The starting design is a 92-residue helical minibinder that lays its second and third helices against a putative pre-16S rRNA nuclease from Pseudomonadota. All structures and binding outcomes here are predictions, with no measured affinities behind them.

Target sequence: MEEAEKASQPHAGTALAFDFGEKRIGVAIGNLELGLAHPLVTLSNKNKEECLKSIARLMDEWKPVLLVVGLPVHADGTEHELTRRSRRFAHRLQARFGIRTVLEDERYTSISASSALDEASVRGRRQKQVLDQIAAQLILQSYFDQRNATT

Starting design: DEETERLRREVEALMKKIEAELKKYKVKVANNPKKKKRVKKIKKLLKEQKKEFEEVEKKKLSDEIDKRKFRRLIIFLNLILRAQDKIYKKAQ

The binder's second helix meets a target loop: Lys41 rests on the target's Glu33, Lys44 forms a salt bridge with it, and Leu45 touches the target's Leu34. On the binder's third helix, Arg68 lies against the target's Glu61, while Arg72, Ile75 and Phe76 gather around the target's Trp62, with Phe76 also reaching its Ile29. Further along, the binder crosses a target strand. Leu79 covers that strand's Leu36 and His38, Arg82 hydrogen-bonds to its backbone at Ala37, and Lys86 leans on its Leu36.

Every swap is in the binder. Each mutant is made from, and compared with, the working design, meaning the best one so far.

What happens with R68V and L79Q, both on the third helix?

Prediction: The mutant is expected to be a weaker binder and is set aside. It has no reliable modelled placement, so only the old contacts offer clues. Valine may fall short of the target's Glu61, and glutamine puts a polar amide where leucine covered the target's Leu36 and His38. Either swap could be responsible.

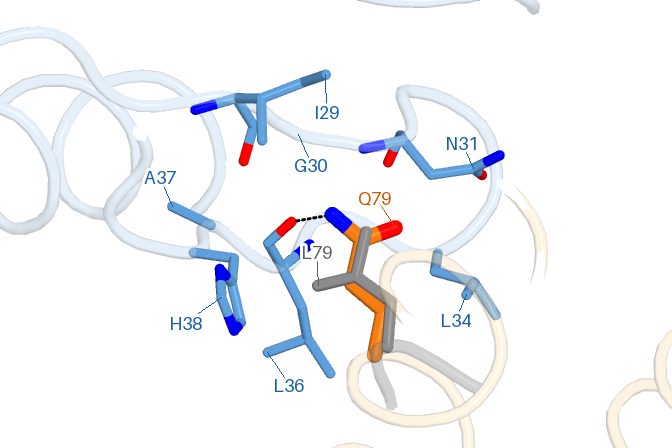
L79Q near the target's Leu36 and His38, with the old side chain gray, the new one orange and target residues blue. These views use one predicted model apiece and draw its polar contacts as dashes; the description keeps to bonds found in a majority of the models.

Does K44R, exchanging one positive side chain for another on the second helix, matter?

Prediction: It is predicted to improve binding, and Arg44 enters the working design. The salt bridge to the target's Glu33 is present before and after. Arginine's broader charged group may meet the carboxylate more comfortably in this setting, but the contacts alone do not explain the gain.

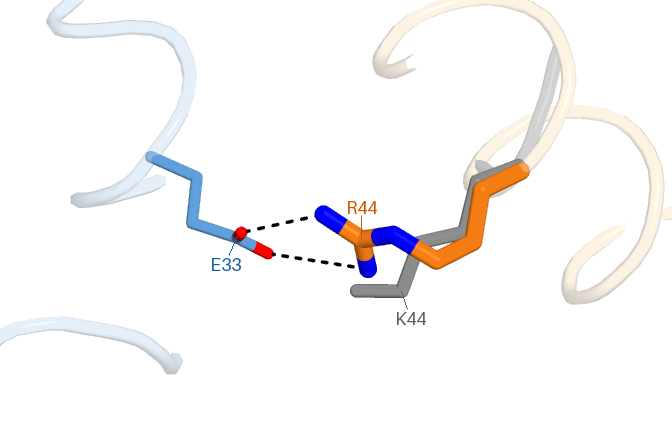
K44R beside the target's Glu33.

How do R68N and R82W fare on the third helix?

Prediction: They are predicted to be very harmful and are dropped. The bound arrangement becomes uncertain. Arg68 only grazes the target's Glu61, whereas Arg82 bonds to the backbone of the target's Ala37. A rigid indole may fit poorly along that strand, although its effect cannot be separated from the asparagine's.

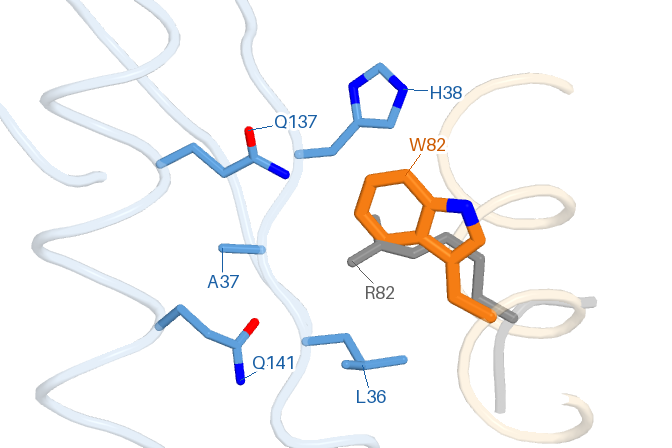
R82W with the target's Leu36, Ala37, His38 and Gln137.

What about F76H and L79A, in the middle of the same helix?

Prediction: A much weaker binder is expected, so the working design stands. Phe76 sits against the target's Ile29 and Trp62, and Leu79 against its Leu36. No dependable complex emerges, but a more polar ring and a lone methyl group would plausibly cover these greasy side chains less well.

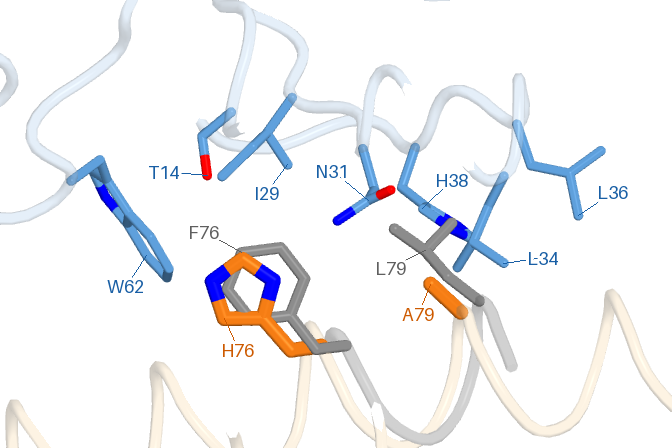
F76H and L79A facing the target's Ile29, Leu36, His38 and Trp62.

And if R72W and L79F bring aromatic rings to this face?

Prediction: The pair is predicted to impair binding severely and is not kept. Arg72 lies along the target's Trp62 and hydrogen-bonds to the backbone of its Glu61. Tryptophan may forfeit that bond, and phenylalanine may crowd the target's Leu36. With the mutant's position unresolved, both explanations are inferences.

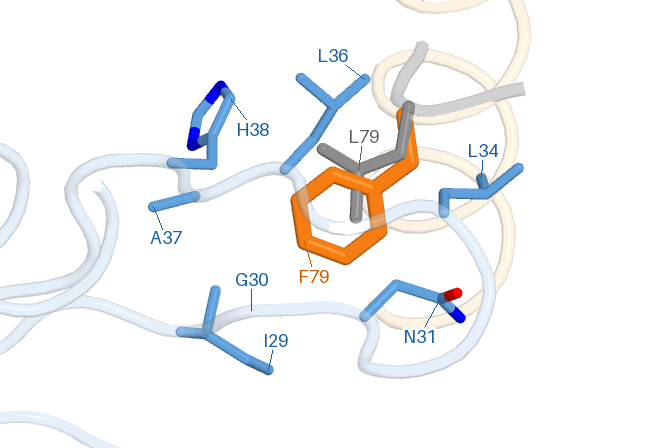
L79F among the target's Ile29, Leu34, Leu36 and His38.

What does R82M do by itself?

Prediction: This swap is predicted to be harmful, and Arg82 stays. Methionine cannot donate the hydrogen bond that arginine makes to the backbone of the target's Ala37, and the mutant finds no convincing placement. The design as it stands seems to draw support from that bond.

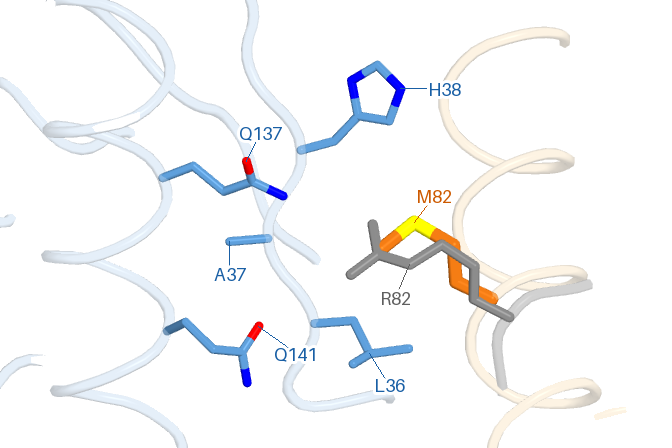
R82M near the target's Leu36, Ala37, His38 and Gln137.

How does the third helix respond to R72N with L79P?

Prediction: The mutant is expected to be a far weaker binder and is discarded. Its docking is uncertain. Asparagine is probably too short to reproduce arginine's contacts with the target's Glu61 and Trp62. Proline removes the leucine that met the target's Leu36 and, lacking a backbone amide hydrogen, may also disturb the helix at this spot.

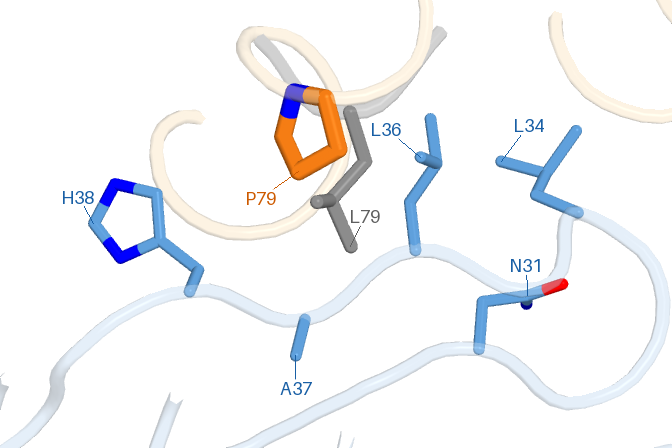
L79P, laid onto the earlier design's pose, by the target's Leu36, Ala37 and His38.

What follows from I42M on the second helix and I75T on the third?

Prediction: They are predicted to impair binding greatly, and neither is retained. Ile42 merely brushes the target's Leu34, while Ile75 nestles against its His38 and Trp62. Threonine's hydroxyl may be unwelcome between those rings, but there is no trustworthy structure to check, and methionine could contribute too.

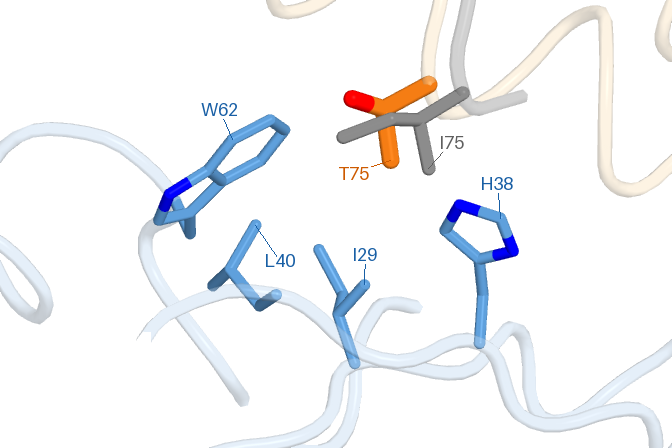
I75T with the target's Ile29, His38, Leu40 and Trp62.

Suppose R38Y on the second helix accompanies L79I on the third?

Prediction: The combination is predicted to be helpful, and both swaps join the working design. Arg38 has no lasting contact, but Tyr38 rests on the target's Leu34 and hydrogen-bonds to its backbone. A ring tipped with a hydroxyl suits a loop offering both nonpolar surface and backbone partners. Position 79 stays hydrophobic while its contact shifts from the target's Leu36 to its His38. The gain could come from either change or both.

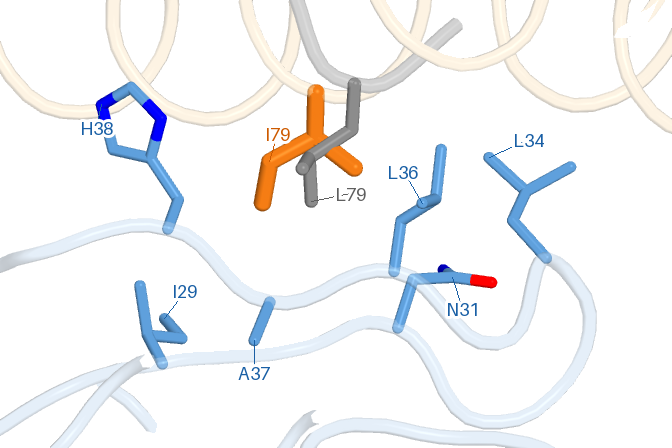
L79I among the target's Ile29, Leu36 and His38.

What if R44K restores the lysine while F76M replaces the phenyl ring?

Prediction: A stronger binder is expected, and this becomes the working design. Lys44 keeps the salt bridge to the target's Glu33. Met76 stays on the target's Trp62, though here it lacks phenylalanine's contact with the target's Ile29. Its flexible chain may adapt better to the indole, but no added contact accounts for the result.

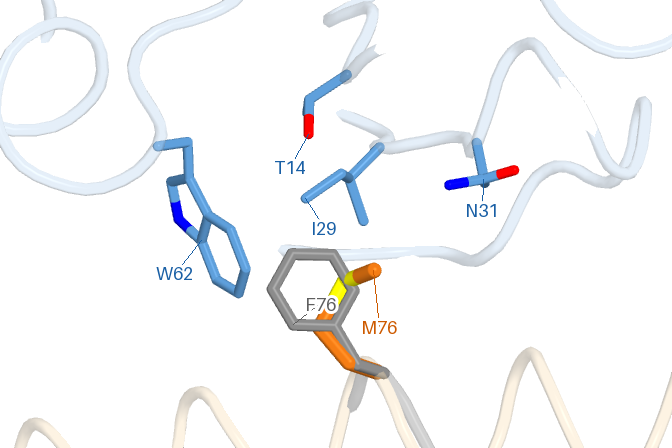
F76M beside the target's Ile29 and Trp62.

Where do I75P and R82M take the third helix?

Prediction: Together they are predicted to improve binding, and both are carried forward. Pro75 retains isoleucine's contact with the target's Trp62 and adds its Leu40. Met82 gives up the backbone bond and only skims the target's Leu36, Ala37, His38 and Gln137. Elsewhere, Asn78 gains the target's His38 and Ile79 its Gly30, while Leu45 leaves the target's Leu34 and Arg68 its Glu61.

These scattered changes suggest that the helix settles differently, perhaps around the proline. R82M alone was unfavorable, but in an earlier working design, so proline's share is not isolated.

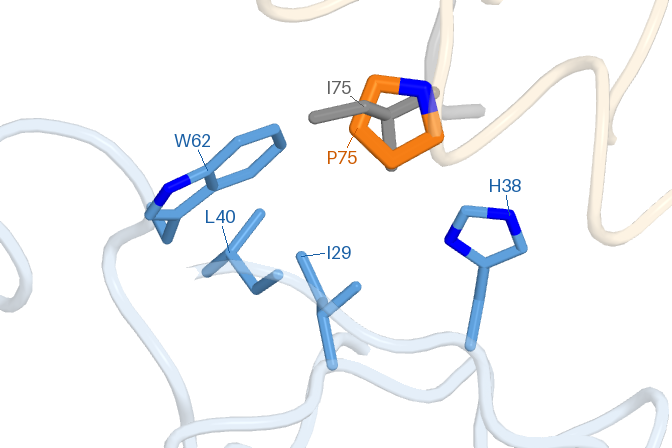
I75P with the target's His38, Leu40 and Trp62.

Do R72K and A91T, the latter near the binder's tail, change anything?

Prediction: They are predicted to be harmless but bring no clear gain, so the working design is unchanged. Like arginine, Lys72 lies against the target's Glu61 and Trp62, and it also bonds to that glutamate's backbone. A long, positive side chain of either kind seems adequate. Position 91 makes no persistent contact before or after.

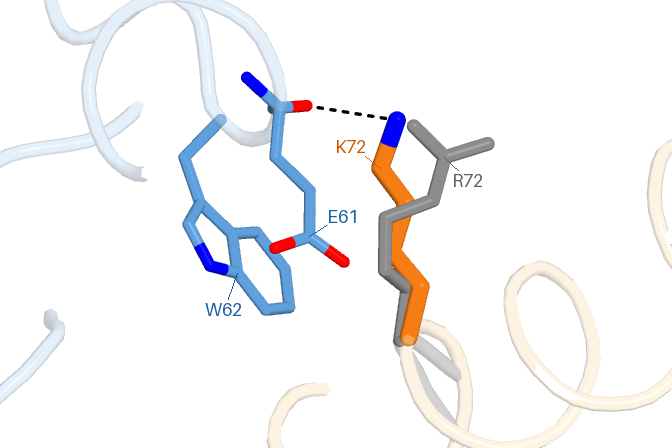
R72K against the target's Glu61 and Trp62.

What comes of Y38S and M76L, one on each contacting helix?

Prediction: This is expected to be a much weaker binder and is left behind. Ser38 loses both the packing and the backbone bond at the target's Leu34. Leu76 holds the target's Trp62 but misses its Ile29, which Met76 reaches in the current working design. Lys86 picks up the target's Leu36, apparently without compensating. Losing tyrosine is a plausible cause, though leucine may share the blame.

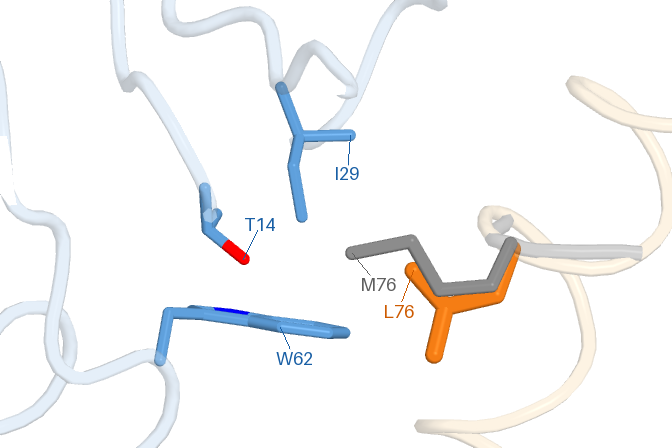
M76L near the target's Thr14, Ile29 and Trp62.

How does K44R behave alongside A83G on the third helix?

Prediction: The pair is predicted to impair binding and is not adopted. Arg44 preserves the salt bridge to the target's Glu33. Ala83 touches the target's Leu34, whereas Gly83 only grazes its Leu36, and Leu45 regains the target's Leu34. Since K44R was favorable earlier, suspicion falls on glycine, which removes a methyl group and tends to loosen helices, but it is not tested alone.

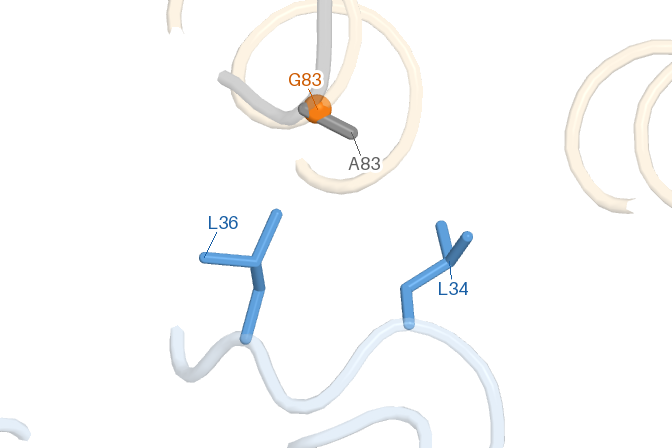
A83G beside the target's Leu34 and Leu36.

What about Y38M and A83L, at two positions facing the target's Leu34?

Prediction: They are predicted to be very harmful, and the working design stays. No well-defined complex results. Methionine cannot make tyrosine's hydrogen bond to the target backbone, and leucine may be too large for the space alanine occupies.

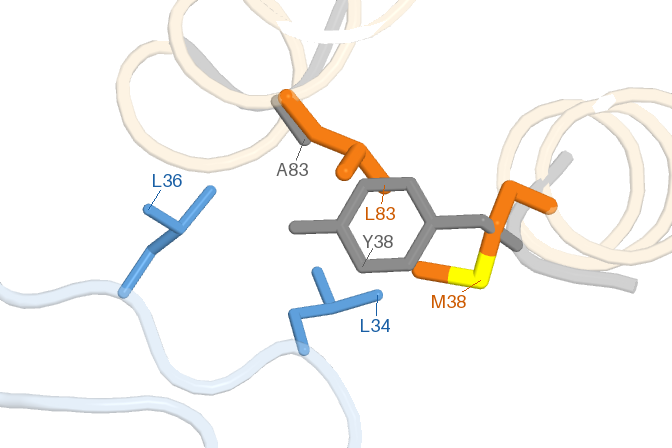
Y38M and A83L around the target's Leu34 and Leu36.

Does K17E, a charge reversal on the first helix, make a difference when paired with R72K?

Prediction: The swaps are predicted to be harmless, with binding about the same, and are not carried forward. Neither Lys17 nor Glu17 engages the target steadily. Lys72 again keeps arginine's contacts with the target's Glu61 and Trp62 and adds the backbone bond, to no evident advantage.

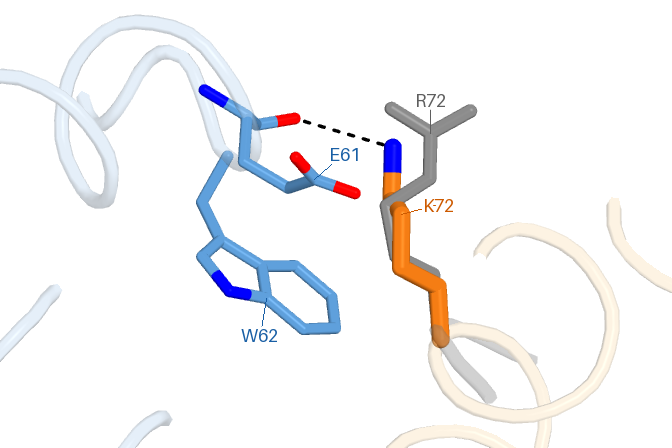
R72K next to the target's Glu61 and Trp62.

The best design overall carries R38Y, I75P, F76M, L79I and R82M, with position 44 back to lysine. It is expected to be a far stronger binder than the start, and its interface is modelled with confidence.

Final design: DEETERLRREVEALMKKIEAELKKYKVKVANNPKKKKYVKKIKKLLKEQKKEFEEVEKKKLSDEIDKRKFRRLIPMLNIILMAQDKIYKKAQ

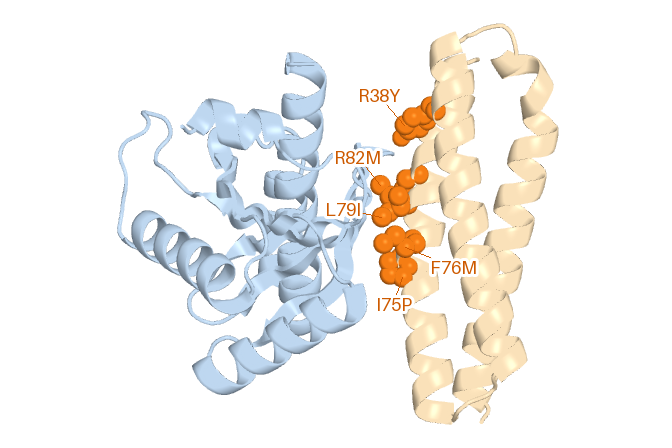
The final complex, with the target pale blue, the binder pale orange and side chains that differ from the start as orange spheres.

The predictions favor a binder that holds two neighboring areas of this target. At the target loop, they favor Tyr38 for packing and backbone bonding at the target's Leu34, with a small Ala83 alongside. Lys41 and a positive side chain at 44 attend the target's Glu33, and Leu45 rests on its Asn31.

Across the target's strands and Trp62, they favor moderately sized nonpolar side chains: Pro75 on the target's Leu40 and Trp62, Met76 on its Ile29 and Trp62, and Ile79 on its Ile29, Gly30 and His38. Asn78 also meets the target's His38, and arginine or lysine at 72 covers its Glu61 and Trp62. Methionine at 82 is favored only in the company of Pro75.

The changes to avoid come mostly from paired swaps, so each is tentative: polar, tiny, aromatic or proline residues at 79, threonine at 75, histidine or leucine at 76, tryptophan or asparagine at 72, tryptophan at 82, glycine or leucine at 83, and giving up the tyrosine at 38.